Interviewer: The target is the PhnD/SsuA/transferrin family substrate-binding protein from Poseidonibacter ostreae: MNTKIKLKIYPSYEKAIDGLINSEYDFARFGPASYILSKNKNENIKLLVMEISKNKKTFNGVFITKSDSDITNLKDLKNKSFAFGNDKSTIGRYLAQEQLLKNGITSKELSSFKYLGRHDKVALAVANGNFDAGVVKEKTFKKYKSRGIKSIHKFKNITKPWIVRQNMPIEIYNALKESMLNLKDKKVLKIFKGDGFVETSDKEYNFVRDGINLSKSF

The starting nanobody, numbered sequentially along its chain, is: QVQLVESGGGLVQAGDSLRLSCAASGRTQITLANGWFRQALGKEREFVAVIISPVNLTYYTDSVKGRFTISRDNAKNTVYLQMNSLKPEDTAVYYCARFVLGKDGGEEELLFRLYWGQGTQVTVSS

This is the structural model for those sequences.
């Protein structure tokens, strides 16, 4: 029953990945997990830059419960219901499942779980009592905190990479990269909700790759 | 689909000015940036100028700074390159380009296409 709702909500991740790896599009901004999944399917895509926010290359994912819940840490989630985000989301699935596994919580330890797609849907479902706990990015937690949710655990994620298709001409790649690295205009940066762009490498995304691999055991 | 048509090229003498135009047609789409590139005979295509939406932030390759100006007329869906104090080394085919937001992305994943015009020849004699 609920599986059909999840598929209807989240068709864009696979189409976006396919769009880049099949060269239907020339460049993209992806979540870290989408980059790794894309790189696994086409090793010839290239990183361009990564976003920064508050002078950092990282930001947090947050495990949440209702404010009045007696759940205070991840080990308390045994026999509880859990709401994930999108099933291809870095925070909403892969790193969250890595965190749960590292704290002794497998899928069998939960009473139930579902992928609700969007971070705001997870926050509202937990606030409304539809699930005992869930995971969102820290910005979403802060936005919905007044609805009666609390944080029980935080973990780091890396900022979003920008990527070009295979066989992008080198002169175009270099022009794009230089333009983004030198972008300092506050109005343009506000559109991207960040503080600019910096160089990156595939190595910086290894912990996401590791989290995706570990999440397979969930 | 976006189509781009350059115009305004020609034969001029060193020191002259030209204004190139790039008219866009097709469906209205969200544009990230508009740019100009050029390709001299026997050379690879090189970046010249870009204007970034919506704030009209501009960047230029060093060899044209102070001489070339990129601008945009949103009502006409047209991008211009004003080229002043032209030199023989500015001789090239000039291409406009447009970076367009695609439909297949969502809120978190953004995809872009790069569209090119057919080019217009600029020849600067000494």
């Amino acid at each position: 029953m609920n599986t059909k709702i999840k598929l209807k909500i989240y068709p864009s991740y696979e189409k976006a990945i396919d769009g880049l790896i099949n060269s239907e599009y020339d460049f993209a901004r992806f979540g870290p997990a989408s980059y790794i999944l894309s790189k696994n399917k086409n090793e010839n895509i290239k990183l361009l830059v990564m976003e920064i926010s508050k002078n950092k290359k990282t930001f947090n994912g947050v495990f949440i419960t209702k404010s009045d819940s007696d759940i205070t840490n991840l080990k308390d989630l045994k026999n509880k219901s859990f709401a994930f985000g999108n099933d291809k989301s870095t925070i909403g699935r892969y790193l969250a499942q890595e965190q749960l596994l590292k704290n002794g919580i497998t899928s069998k330890e939960l009473s139930s779980f579902k992928y609700l797609g969007r971070h705001d849907k997870v926050a509202l479902a937990v606030a409304n009592g539809n699930f005992d706990a869930g995971v969102v990015k820290e910005k979403t937690f802060k936005k919905y905190k007044s609805r009666g949710i609390k944080s029980i655990h935080k973990f780091k994620n890396i900022t979003k990479p920008w990527i070009v298709r295979q066989n992008m001409p080198i002169e175009i790649y270099n022009a794009l990269k230089e333009s983004m690295l030198n972008l300092k205009d506050k109005k343009v940066l506000k559109i991207f909700k960040g503080d600019g762009f910096v160089e990156t490498s595939d190595k910086e995304y290894n912990f996401v790759r590791d989290g995706i691999n570990l999440s397979k055991s969930f | 689909q976006v189509q781009l048509v350059e115009s305004g090229g020609g034969l001029v003498q060193a020191g002259d000015s030209l204004r190139l135009s790039c008219a866009a047609s097709g469906r209205t789409q969200i544009t990230l940036a508009n740019g100009w590139f050029r390709q001299a005979l026997g050379k690879e295509r090189e970046f010249v100028a870009v204007i970034i939406s919506p704030v009209n932030l501009t960047y230029y390759t060093d060899s044209v700074k102070g001489r070339f100006t990129i601008s945009r007329d949103n009502a006409k869906n047209t991008v211009y390159l004003q080229m002043n104090s032209l030199k023989p080394e500015d001789t090239a085919v000039y291409y406009c380009a447009r970076f367009v937001l695609g439909k297949d992305g969502g809120e978190e994943e953004l995809l872009f296409r790069l569209y090119w015009g057919q080019g217009t020849q600029v020849t600067v004699s000494s």

All structures and binding outcomes here are computed, not measured.

What happens with the binder substitutions L32F/L110W?

Designer: In CDR1, L32 has no stable contact, while L110 in CDR3 lies against target R29, their backbones hydrogen-bonded. Predicted affinity rises, making this the parent for further substitutions. F32 reaches target F27 and F192, and W110 adds W162 and F192. Larger rings probably cover this aromatic patch better, though neither substitution is tested alone.

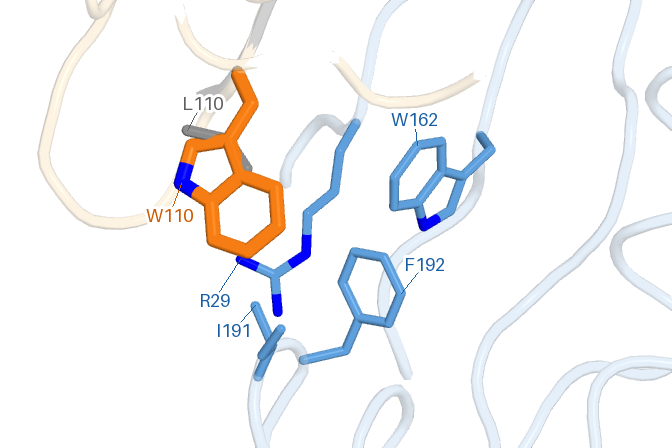
L110W is shown with the old side chain gray, the new one orange, and target R29, W162, I191 and F192 blue. Only one of the repeated predictions is pictured each time, with dashes for its possible hydrogen bonds; some don't hold up in repeat predictions, and the text doesn't count them.

Interviewer: How about F32L/L57T/G106R?

Designer: F32 touches target F27 and F192; L57 in CDR2 grazes L183, and G106 in CDR3 grazes S12. Predicted affinity falls, so the parent stays. The binder shifts, with R106 against target Y13 and T57 brushing D185 and V188. L32 misses target F27, which may contribute.

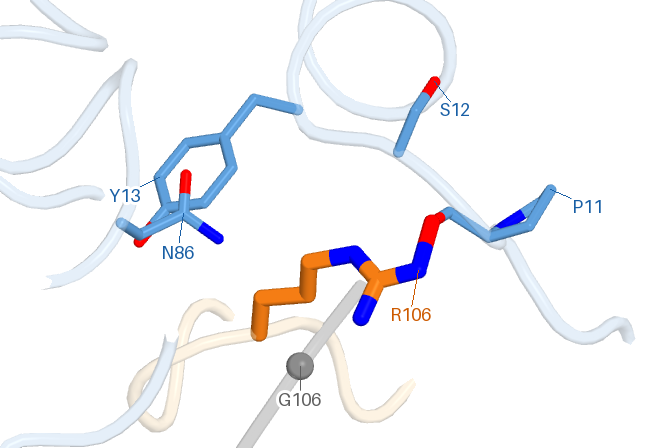
G106R is shown beside target P11, S12, Y13 and N86.

Interviewer: And G105T/W110L/R113E, all in CDR3?

Designer: G105 skims target S12, W110 covers R29, W162 and F192, and R113 hydrogen-bonds to the E24 backbone. This round brings a steep fall in predicted affinity. T105 makes only glancing contacts, L110 loses both aromatic partners, and E113 rests on target Y25 without the hydrogen bond. Either loss could matter.

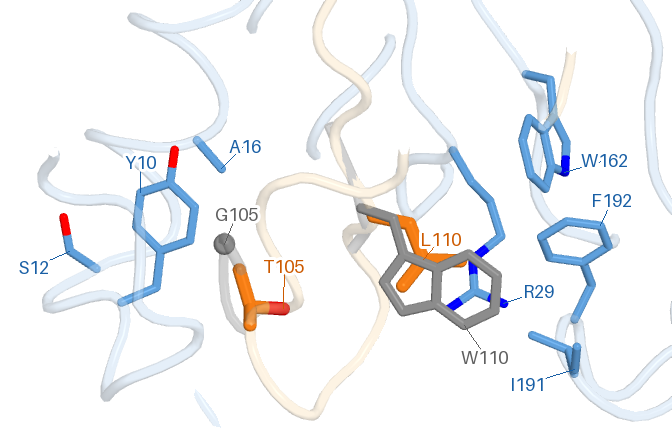
W110L/G105T appears with target S12, A16, R29, W162 and F192.

Interviewer: What does P54I/E109L/L111F do?

Designer: P54 in CDR2 touches target I191. In CDR3, E109 hydrogen-bonds to target S34 and the G31 backbone, while L111 nestles among A16, Y25, A28 and F30. Predicted affinity falls sharply. The binder repositions, I54 meets target V188 and F192, and F111 keeps only Y25 and A28. Leucine cannot make the side-chain hydrogen bonds of E109, a plausible cost.

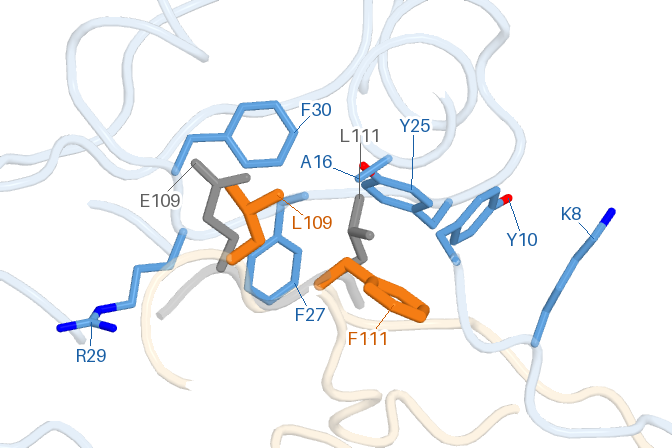
E109L/L111F is drawn with target A16, Y25, F27, R29 and F30.

Interviewer: What about P54G/L57S?

Designer: P54 rests on target I191, and L57 just reaches L183. Predicted affinity rises, and both substitutions carry forward. G54 has no persistent contact and S57 only light ones, but binder Y59 gains target S179, and binder L111 gains G19. Perhaps a more flexible, less greasy loop settles better; the contacts give no clear explanation.

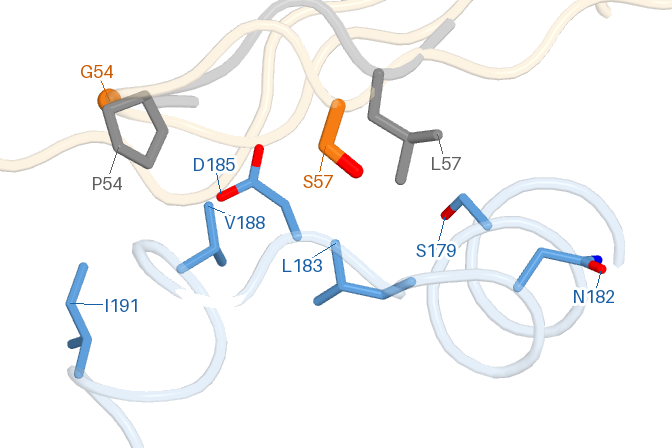
L57S/P54G is shown near target L183, D185, V188 and I191.

Interviewer: How does I52W/G105L fare?

Designer: I52 in CDR2 lies against target S179 and L183, while G105 has no regular partner. Predicted affinity falls. W52 adds target M180 and V188, and L105 reaches A16, but binder F32, F37 and F99 lose M180, E171 and I172, respectively. The tryptophan may crowd its neighbours.

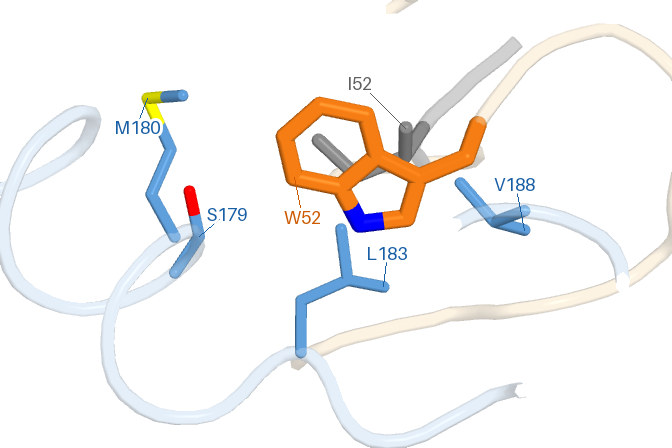
I52W appears among target S179, M180, L183 and V188.

Interviewer: And W110L/L111V?

Designer: W110 covers target R29, W162 and F192; L111 contacts A16, G19, L20, Y25, A28 and F30. Predicted affinity falls a long way. V111 retains target A16, Y25 and F30, and L110 only R29. The backbone bond survives, so this second setback with W110L suggests that the ring itself matters.

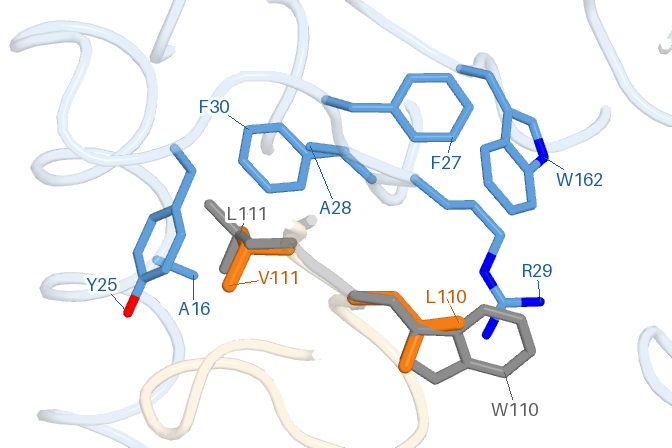
L111V/W110L is drawn with target A16, Y25, R29, F30 and W162.

Interviewer: What comes of E107S/R113Y?

Designer: E107 in CDR3 brushes target R118, and R113 bonds to the E24 backbone. Predicted affinity falls steeply. The variant cannot be placed reliably on the target, so no new contacts are available to explain why.

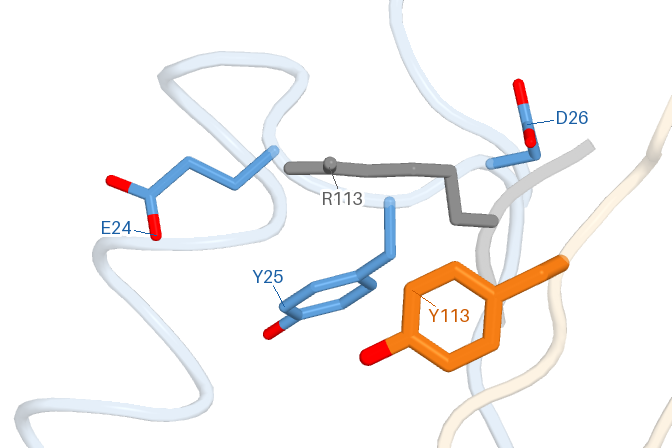
R113Y is shown with target E24, Y25 and D26.

Interviewer: What about T28K/F32W/F99L?

Designer: T28 in CDR1 has no lasting contact. F32 touches target F27, W162, M180 and F192, and F99 in CDR3 touches F27, I172 and L176. Predicted affinity rises, giving a new parent. W32 trades target F192 for L183, V188 and F197, L99 keeps F27 and L176, and K28 stays free. Tryptophan plausibly fills this hydrophobic hollow better, perhaps with leucine making room, but their contributions cannot be separated.

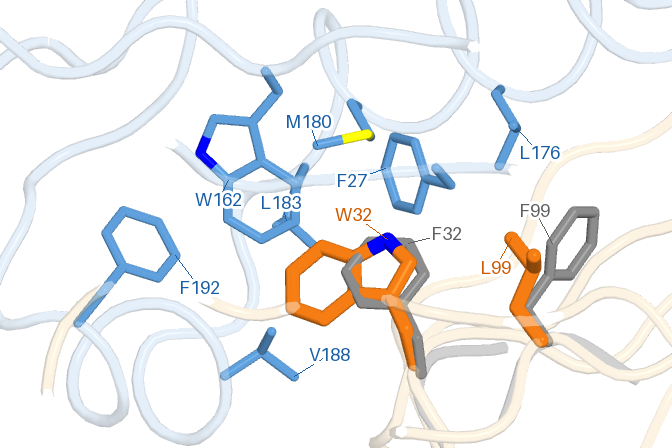
F32W/F99L appears with target F27, W162, L176, M180, L183 and V188.

Interviewer: How does N56Y/G105I compare?

Designer: N56 in CDR2 grazes target D185, and G105 grazes S12 and A16. Predicted affinity is essentially unchanged, and the parent stays. Y56 remains peripheral. I105 settles against target S12, Y13 and A16, while binder D104 loses its hydrogen bond to Y25, so gains and losses may cancel.

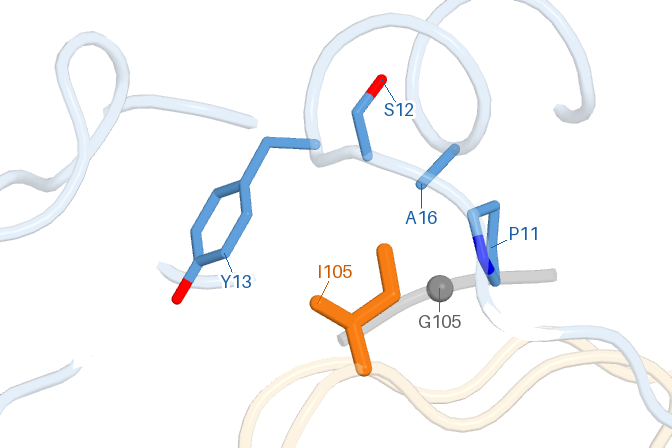
G105I is shown near target S12, Y13 and A16, with the old binder laid onto the new pose.

Interviewer: And G54A/L99Q?

Designer: G54 skims target D185 and V188, while L99 sits against F27 and L176. There is a large fall in predicted affinity. A54 has no stable partner, and Q99 loses target L176. A polar amide probably suits this oily site poorly, although alanine might also constrain CDR2.

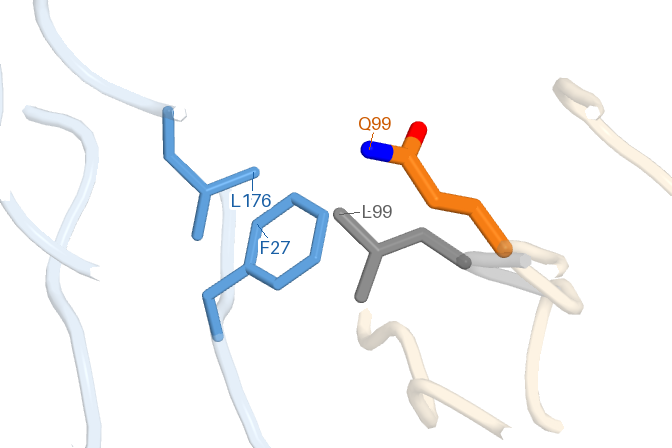
L99Q is drawn beside target F27 and L176.

Interviewer: What happens with L99V/E109L/L114R?

Designer: L99 touches target F27 and L176, and E109 bonds to G31 and S34. L114 in CDR3 contacts target I172 and D26, bonding to D26 through its backbone. Predicted affinity falls sharply. V99 misses target L176, and L109 forfeits both hydrogen bonds. R114 gains a salt bridge to target D26 but approaches positively charged R165. The bridge apparently cannot offset those costs.

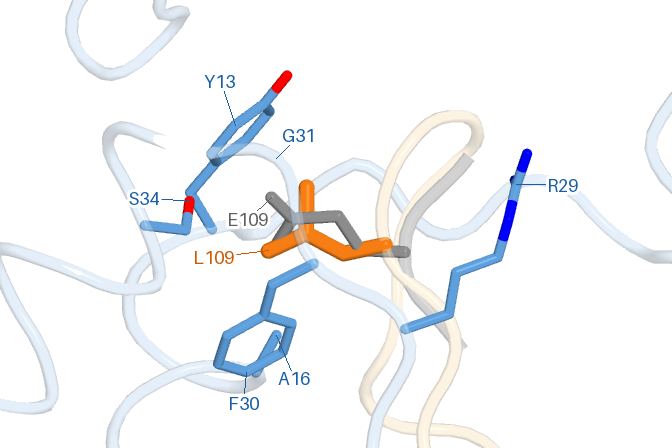
E109L appears with target Y13, F30, G31 and S34.

Interviewer: How about S53W/L114K?

Designer: S53 in CDR2 touches target V188, and L114 lies on D26 and I172. In this round, predicted affinity falls. W53 adds target I5 and I191, while binder I52 loses M180. K114 keeps the leucine's contacts but sits near target R165, so repulsion is again a candidate.

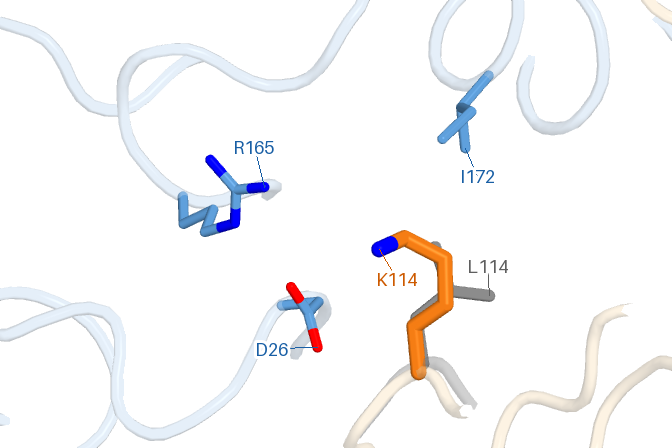
L114K is shown with target D26, R165 and I172.

Interviewer: And S53K/L111T?

Designer: S53 meets target V188, while L111 spans A16, G19, L20, Y25, A28 and F30. Predicted affinity holds about level, so the parent is kept. K53 adds target I191, and T111 retains A16, Y25 and F30. Either position 111 tolerates a smaller residue or lysine compensates. V111 keeps those same contacts, which points further toward W110L as the problem in that earlier round.

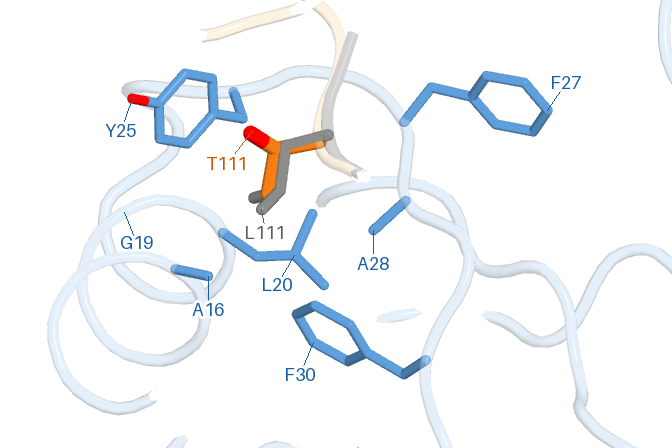
L111T is drawn among target A16, G19, L20, Y25, A28 and F30.

Interviewer: What does W32S/R113I do?

Designer: W32 contacts target F27, W162, M180, L183, V188 and F197; R113 leans on Y25 and bonds to the E24 backbone. Predicted affinity falls heavily, and no dependable binding arrangement emerges. Serine lacks the ring's bulk and isoleucine's side chain cannot hydrogen-bond, so either could be responsible.

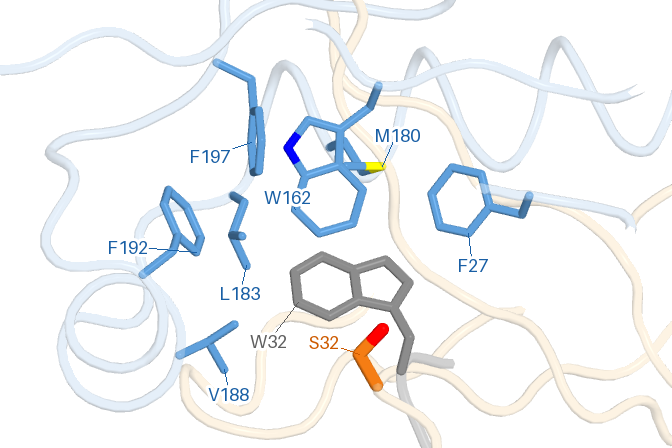
W32S is laid onto the parent's pose beside target F27, W162, M180, L183, V188 and F197.

Interviewer: Which design comes out best overall?

Designer: The one carrying T28K/L32W/P54G/L57S/F99L/L110W, with predicted affinity far above the start: QVQLVESGGGLVQAGDSLRLSCAASGRKQITWANGWFRQALGKEREFVAVIISGVNSTYYTDSVKGRFTISRDNAKNTVYLQMNSLKPEDTAVYYCARLVLGKDGGEEEWLFRLYWGQGTQVTVSS

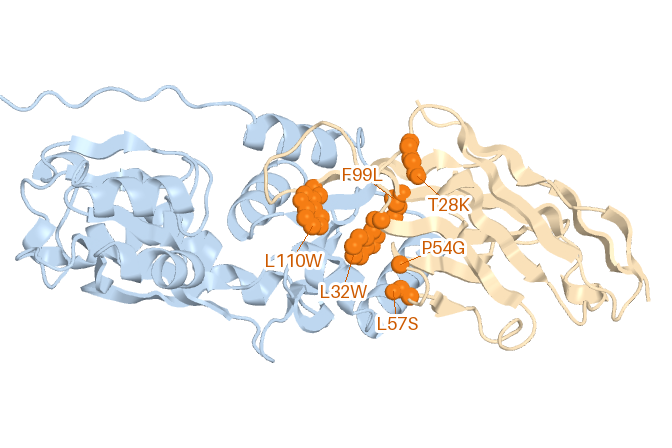
The final complex shows the target pale blue, the binder pale orange, and side chains changed from the start as orange spheres.

Interviewer: What does this target want from a binder?

Designer: The predictions favor large aromatics at binder positions 32 and 110, covering the hydrophobic surface around target F27, W162 and F192, and a nonpolar residue at 99 long enough to reach L176. CDR3 backbone bonds to target D26, F27 and R29 appear to anchor the loop. They also favor keeping binder E109, for its bonds to target G31 and S34, and R113, for its bond to the E24 backbone. In CDR2, the preferred combination is I52 with small residues at 54 and 57.

The predictions argue against shrinking binder positions 32 or 110, a short or polar residue at 99, leucine at 109, replacing R113, and positive charge at 114, beside target R165. Because the substitutions come in groups, each preference is an inference, and extra contacts alone do not ensure higher predicted affinity.